Engineer: The target is a phytocyanin domain-containing protein from the BOP clade, possibly just one domain of it: MWRCLCMSMLFKYSPSAHNVVAVNAAGYKSCSAPRGAKVYKSGSDRVTLARGTNYFICSFPGHCQAGMKIAVTAA

The starting binder is a nanobody of 121 residues: QVQLVESGGGLVQAGGSLRLSCAASGFTSGILLTAWYRQAPGKEREWVAAIILKGGTTRYADSVKGRFTISRDNAKNTVYLQMNSLKPEDTAVYYCNVLKRSYGPLPKDYWGQGTQVTVSA

A model of the two together, with the target as the first chain:
Amino acid sequence: MWRCLCMSMLFKYSPSAHNVVAVNAAGYKSCSAPRGAKVYKSGSDRVTLARGTNYFICSFPGHCQAGMKIAVTAA
Amino acid sequence: QVQLVESGGGLVQAGGSLRLSCAASGFTSGILLTAWYRQAPGKEREWVAAIILKGGTTRYADSVKGRFTISRDNAKNTVYLQMNSLKPEDTAVYYCNVLKRSYGPLPKDYWGQGTQVTVSA
Repeated sequence: MWRCLCMSMLFKYSPSAHNVVAVNAAGYKSCSAPRGAKVYKSGSDRVTLARGTNYFICSFPGHCQAGMKIAVTAA
Repeated sequence: QVQLVESGGGLVQAGGSLRLSCAASGFTSGILLTAWYRQAPGKEREWVAAIILKGGTTRYADSVKGRFTISRDNAKNTVYLQMNSLKPEDTAVYYCNVLKRSYGPLPKDYWGQGTQVTVSA
């Protein structure tokens, strides 16, 4: 087991069809991003996770509602 | 075995209309959303319209609102893009995209090969 790799996550995706938006639990449930939410859109993003549950959605129209979202827990 | 085939592209004069079709085959179930994207020469591919199969909600890019209509047929294996009042700036290769439920935690994308739309002045 290497050093704590649970501290970061690599997102790989097609940037013309997806993005990664960091949201809170409410935004994850409602598929909404608050103003100023961090948006990753490069197609290959390494994201440092905060301790606890980290929530991410895709904000392309309909994608989050269709299940393009993930919750990741870091210890 | 899973295949998306676009058709209906062509050459049309400005102000004209075209109807694109996206026929899905090899999908037994699990289609969540179908979308149209387009890519003009030298530009990035951009989202155009989407239909969420559950509930039938439609969404459109601002540049096409009021001119384009996305719909599905009764069999739900074919999605259409009705394009009216076409402009030269609508010239692009149009791609069909499907999000499908998967066994993993996230849906998977499927893409067609594209159909060319050319709008002359």

Where do they meet?

Analyst: The site includes the target's loop residues Ala17 and His18 and its stretch from Phe60 to Ile70, which runs from a loop through a short helix, containing His63, Gln65 and Ala66, to another loop and a strand. The binder uses all three CDRs, plus framework residues Tyr37, Trp47 and Trp111. Numbering is sequential along each chain, not by an antibody scheme. Every structure and binding effect here is inferred by computation, not measured.

Engineer: Does p.Arg59Gly, in the binder's CDR2, strengthen binding?

Analyst: No, predicted binding gets much weaker. Arg59 rests against the target's Pro61, whereas glycine has no side chain and makes no lasting contact. Uncovering the proline ring may be the cost. The starting sequence remains the parent, meaning the best design so far, on which the next replacement is made.

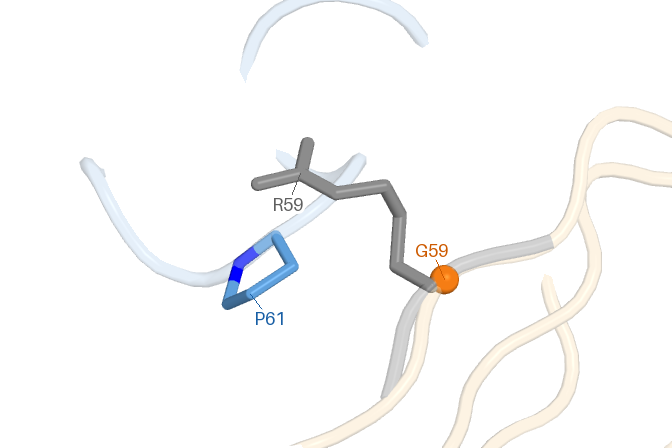
The p.Arg59Gly replacement beside target Pro61, with the old side chain in gray, the new residue in orange and the target in blue. Throughout, dashed lines are the polar contacts of just the one model drawn; the text follows the consensus of the predictions, so the two can differ.

Engineer: If p.Arg59Met were adopted instead, would it be worth keeping?

Analyst: No, modelled binding declines. Methionine still lies against the target's Pro61 and also reaches Gly62, so the contacts don't explain the decline.

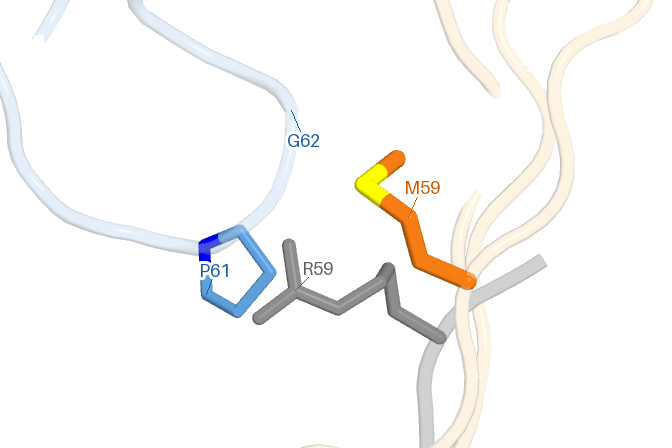
The p.Arg59Met replacement with target Pro61 and Gly62.

Engineer: Is the design with p.Asp109Thr, in CDR3, a better binder than the parent?

Analyst: No, it is predicted to be far poorer. Asp109 both touches the target's His18 and hydrogen bonds to it. Threonine stays in contact but loses the bond, suggesting that its hydroxyl cannot stand in for the carboxylate. Some contacts form elsewhere, but the binder's Tyr37 and Arg59 come away from target Ala17 and Pro61, respectively.

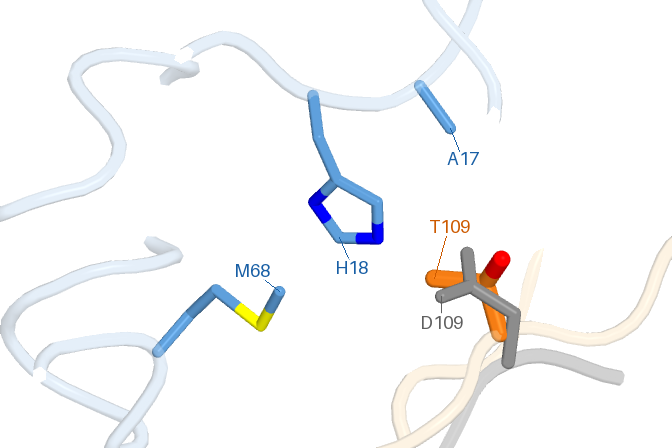
The p.Asp109Thr replacement with target Ala17, His18 and Met68.

Engineer: Consider p.Leu106Val, also in CDR3. Does it raise, lower or preserve binding?

Analyst: It lowers predicted binding. Leu106 spans the target's Met68 and Lys69, where the loop becomes a strand. Valine is also hydrophobic but is one carbon shorter and meets only Met68, so reach appears to matter.

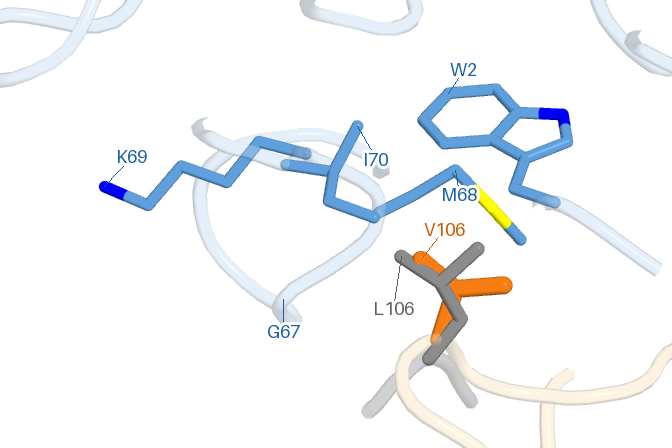
The p.Leu106Val replacement with target Trp2 and Gly67 through Ile70.

Engineer: Is complex formation favoured or disfavoured by combining p.Ala50Gly and p.Arg59Lys in CDR2 with p.Asp109Gly?

Analyst: Strongly disfavoured, as computed. Ala50 only grazes the target's Pro61, and glycine there has no stable contact. Lys59 keeps target Pro61 and adds Gly62, while Gly109 gives up target His18 entirely. That lost hydrogen bond is a plausible cause, but the three replacements can't be separated.

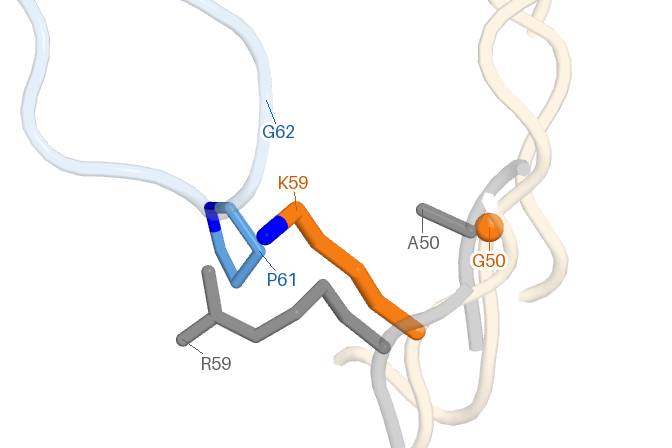
The p.Arg59Lys and p.Ala50Gly replacements with target Pro61 and Gly62.

Engineer: Does p.Leu106Phe strengthen binding?

Analyst: No, binding is expected to be much weaker. Leucine fits against the target's Met68 and Lys69, but the phenylalanine design cannot be placed reliably. A broad, rigid ring may suit that spot poorly, though there are no dependable contacts to confirm it.

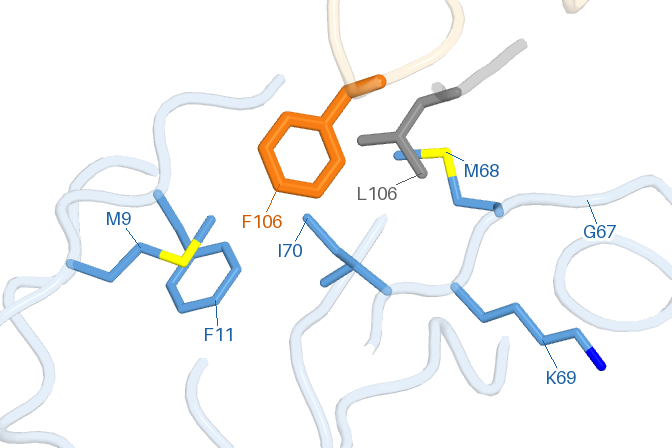
The p.Leu106Phe replacement with target Met9, Phe11 and Gly67 through Ile70.

Engineer: Would p.Arg59His be worth keeping for binding purposes?

Analyst: Yes, predicted binding improves, and this design becomes the parent. Histidine sits on the target's Pro61, as arginine does, and the binder's Leu33 gains target Ala66. That gain also appears with Met59, so it is hardly the whole explanation. A compact, flat ring may simply match the proline better than a flexible chain does.

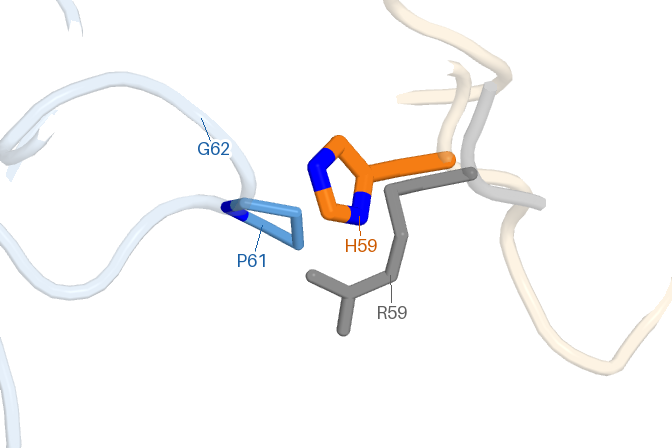
The p.Arg59His replacement with target Pro61 and Gly62.

Engineer: Take p.Leu32Met in CDR1 with p.Leu99Tyr and p.Pro107Trp in CDR3. Is that a better binder than the parent?

Analyst: No, it is modelled as a poorer one, and the binder shifts on the target. Met32 only brushes target Ala66, which leucine rests against, and Tyr99 trades target His63 for Gly67 while keeping Met68. Where Pro107 covers target Gly67 and Met68, Trp107 meets Phe11, Tyr13, Val20, Ile57, Cys58 and Met68, with a backbone hydrogen bond to Lys12.

Meanwhile, the binder's Pro105 and Leu106 lose their hold on target Met68 through Ile70. The new contacts apparently fail to repay that disruption, though no single replacement can be blamed.

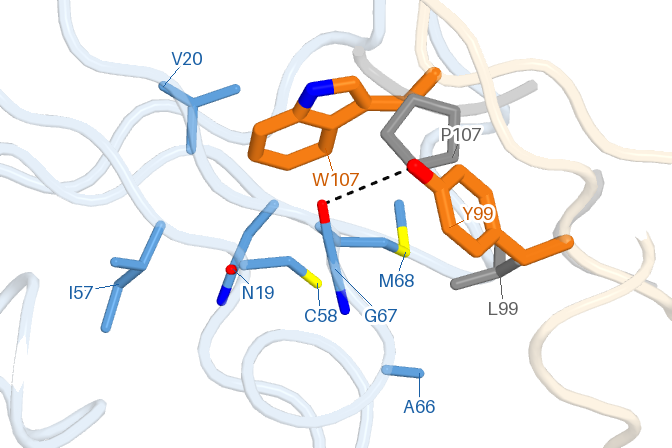
The p.Pro107Trp and p.Leu99Tyr replacements, with the old binder overlaid on the new pose, near target Asn19, Val20, Ile57, Cys58 and Ala66 through Met68.

Engineer: Consider p.Lys54Glu in CDR2. Does it raise, lower or preserve binding?

Analyst: It roughly preserves predicted binding. Neither side chain makes lasting contact with the target, which probably explains why reversing the charge matters so little. The parent keeps Lys54.

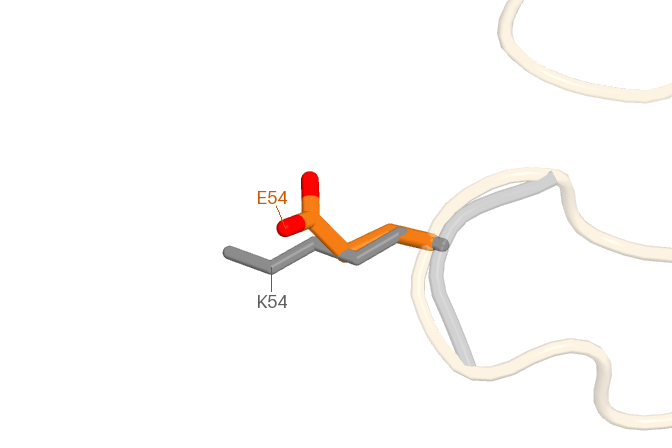
The p.Lys54Glu replacement, with no target residue near enough to draw.

Engineer: Is complex formation favoured or disfavoured by p.Asp109Ala?

Analyst: Strongly disfavoured in the prediction. Alanine's methyl group cannot hydrogen bond to the target's His18 and scarcely reaches it. Since threonine keeps the contact and also fares badly, the aspartate's polar interaction seems to be what counts.

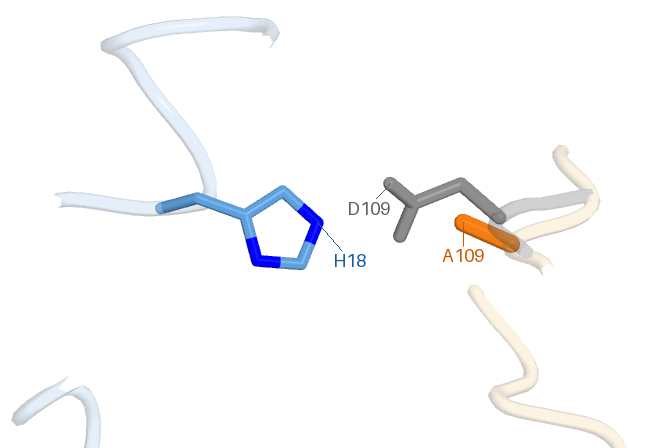
The p.Asp109Ala replacement with target His18.

Engineer: Does p.Leu32Arg, in CDR1, strengthen binding?

Analyst: Yes, it strengthens modelled binding. Leucine offers the target's Ala66 only nonpolar contact. Arginine keeps that contact and adds a hydrogen bond to the Ala66 backbone. Carbonyls at a helix end are often free to accept such a bond, so a long side chain tipped with donors plausibly suits this spot. Arg32 joins His59 in the parent.

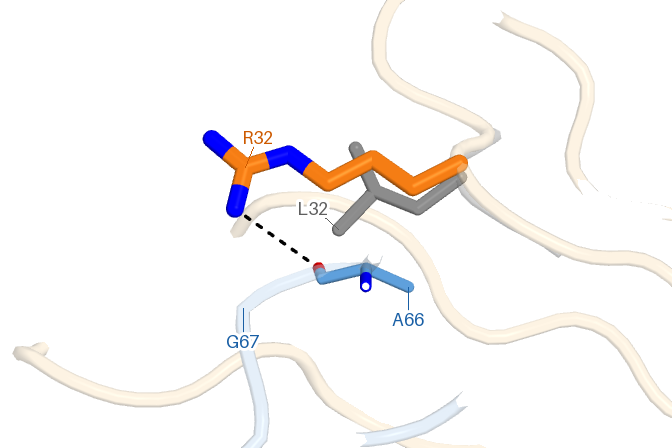
The p.Leu32Arg replacement with target Ala66 and Gly67.

Engineer: If p.Leu99Val were adopted, would it be worth keeping?

Analyst: No, predicted binding declines sharply. Leu99 lies against the target's His63 and Met68, while the shorter valine touches His18 and Met68 but misses His63. The binder also loses the hydrogen bonds from Arg32 to target Ala66 and from framework Arg45 to target Ser16. Leucine may therefore help seat the wider interface.

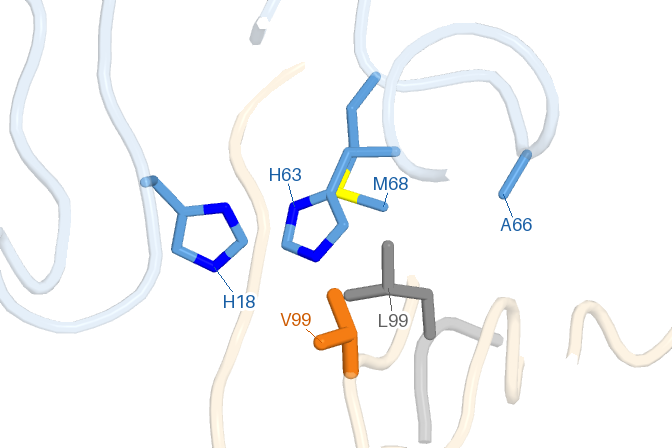
The p.Leu99Val replacement with target His18, His63, Ala66 and Met68.

Engineer: Is a design with p.Ile52Leu and p.Leu53Ser in CDR2, plus p.Tyr103Gly in CDR3, a better binder than the parent?

Analyst: Yes, it is predicted to be the better binder, and all three replacements are carried forward. Ile52 touches the target's Gly62 and Gln65 in the parent. Leucine, which branches farther from the backbone, adds target Ala66. Binder positions 53 and 103 have no stable target contact before or after. Fuller coverage of the helix is a reasonable explanation, but Leu52 is not tested alone.

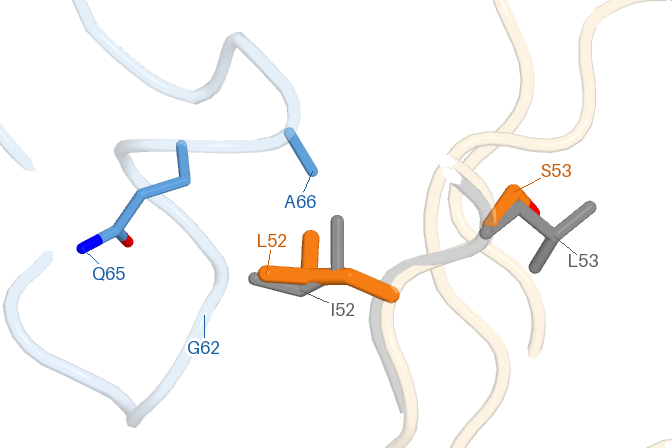
The p.Ile52Leu and p.Leu53Ser replacements with target Gly62, Gln65 and Ala66.

Engineer: Consider p.Leu52Asn together with p.Pro105Leu and p.Pro107Val in CDR3. Do they raise, lower or preserve binding?

Analyst: They lower computed binding greatly, and the binder docks differently. Polar Asn52 retains only a glancing touch on target Ala66, losing Gly62 and Gln65. Leu105 leaves target Ile70 for Met7 and a backbone hydrogen bond with Leu10. Val107 leaves target Gly67 and Met68 for Phe11 and Ile70, pairing its backbone with Leu10 and Lys12. The prolines may hold CDR3 in shape, but their effect is mixed with that of Asn52.

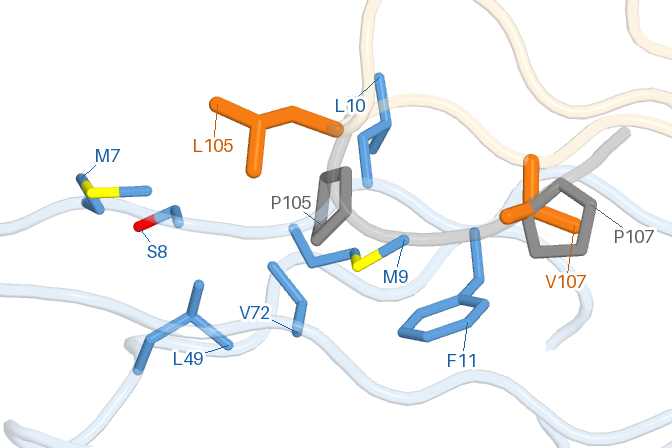
The p.Pro107Val and p.Pro105Leu replacements, with the old binder overlaid on the new pose, near target Met7 through Phe11, Leu49 and Val72.

Engineer: Is complex formation favoured or disfavoured by p.Leu33Val in CDR1?

Analyst: Disfavoured, according to the prediction. Leu33 covers the target's Gly62, His63 and Ala66, and valine reaches only Gly62. The binder's Leu52 also loses target Gln65 and Ala66, and its Arg45 loses a hydrogen bond to target Ser14. The shorter side chain seems to loosen the fit around the helix.

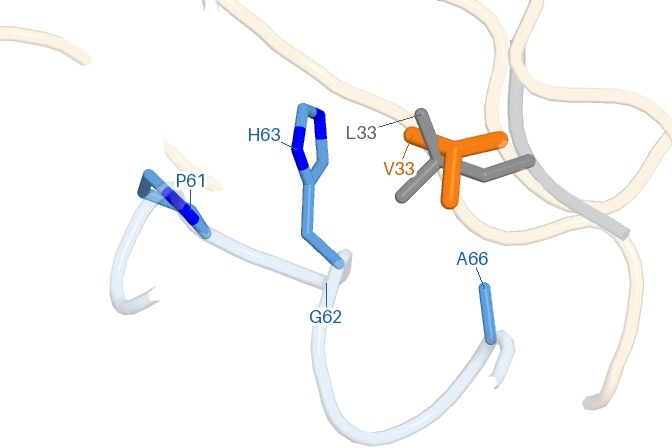
The p.Leu33Val replacement with target Pro61, Gly62, His63 and Ala66.

Engineer: Does p.Leu99Tyr on its own strengthen binding?

Analyst: No, predicted binding gets much weaker. In this parent, Leu99 bridges the target's His18, His63 and Met68. Tyrosine leaves both histidines and lies along target Ala66, Gly67 and Met68. The binder's Tyr37 gains a hydrogen bond to the backbone of target Ala17, but Arg45 loses its bonds to target Ser14 and Ser16. With smaller valine also faring badly, this spot appears to select for leucine's size and shape.

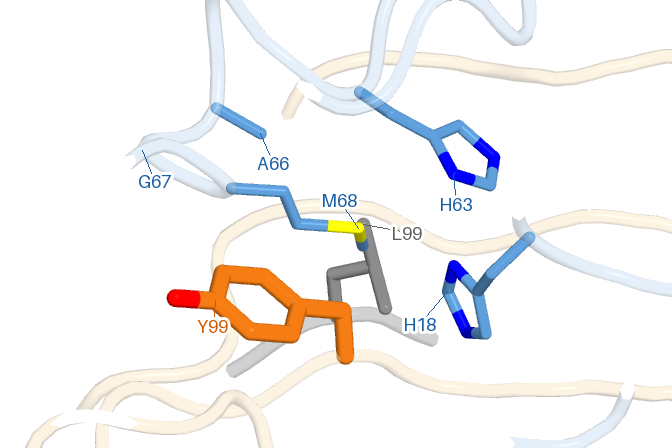
The p.Leu99Tyr replacement with target His18, His63 and Ala66 through Met68.

Engineer: If p.Arg32Leu, p.Leu52Ile and p.His59Arg were adopted together, restoring those starting residues, would they be worth keeping?

Analyst: No, modelled binding declines steeply. Leu32 touches target Ala66 without the hydrogen bond, Ile52 keeps only target Gly62, and Arg59 still meets target Pro61. In the binder's framework, Arg45 loses both target serines and Trp47 loses target Phe60. The three positions evidently matter as a group, since Ser53 and Gly103 remain in the binder and do not make up the loss.

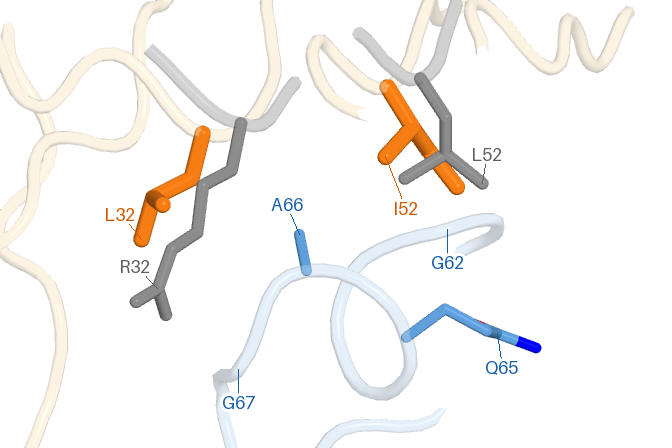
The p.Leu52Ile and p.Arg32Leu replacements with target Gly62, Gln65, Ala66 and Gly67.

Engineer: Is the p.Pro107Ile design a better binder than the parent?

Analyst: No, it is predicted to be poorer. Isoleucine touches the target's Gly67 and Met68 just as proline does, but binder Pro105 loses target Ile70, and binder Leu106 loses target Met68 and Lys69. Proline's restricted backbone probably positions those neighbours.

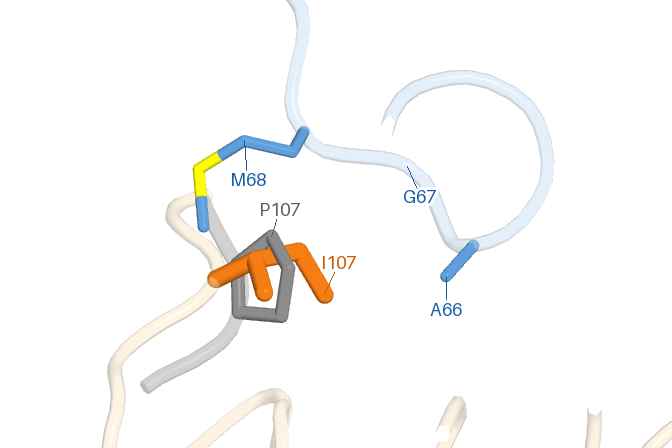
The p.Pro107Ile replacement with target Ala66, Gly67 and Met68.

Engineer: Which design comes out best overall?

Analyst: The one carrying p.Leu32Arg, p.Ile52Leu, p.Leu53Ser, p.Arg59His and p.Tyr103Gly. It is predicted to bind far better than the start, with a confidently modelled interface. Its sequence is: QVQLVESGGGLVQAGGSLRLSCAASGFTSGIRLTAWYRQAPGKEREWVAAILSKGGTTHYADSVKGRFTISRDNAKNTVYLQMNSLKPEDTAVYYCNVLKRSGGPLPKDYWGQGTQVTVSA

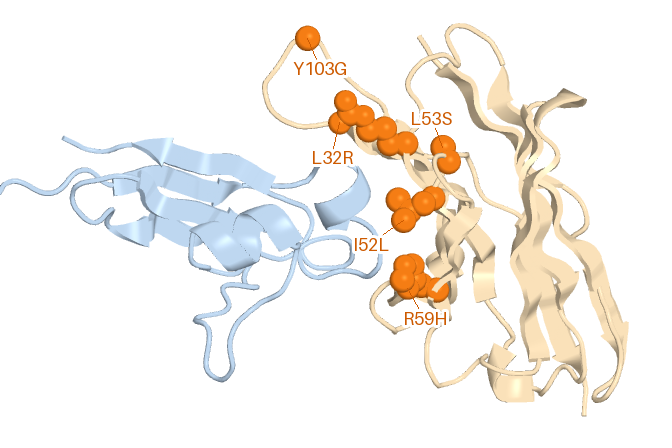
The whole final complex, with the target in pale blue, the binder in pale orange and the side chains that differ from the start as orange spheres.

Engineer: What does this target want from a binder?

Analyst: The predictions favour close-fitting leucines around the target's helix and Met68. Binder Leu33 and Leu52 cover the helix, Leu99 bridges target His18, His63 and Met68, and Leu106 reaches target Met68 and Lys69, apparently positioned by Pro107. At target Pro61, they favour histidine at binder position 59, alongside framework Trp47.

They also favour specific polar partners: aspartate at 109 for target His18, and arginine at 32 for the backbone of target Ala66. The binder's Arg45 bonds to target Ser14 and Ser16, though no replacement tests it directly.

They argue against shortening binder Leu33, Leu99 or Leu106 to valine, putting aromatic rings at 99 or 106, using glycine or methionine at 59, and giving up Asp109 or Pro107. Extra contacts alone do not promise better predicted binding, especially when they draw CDR3 away from the target's Met68 to Ile70 stretch.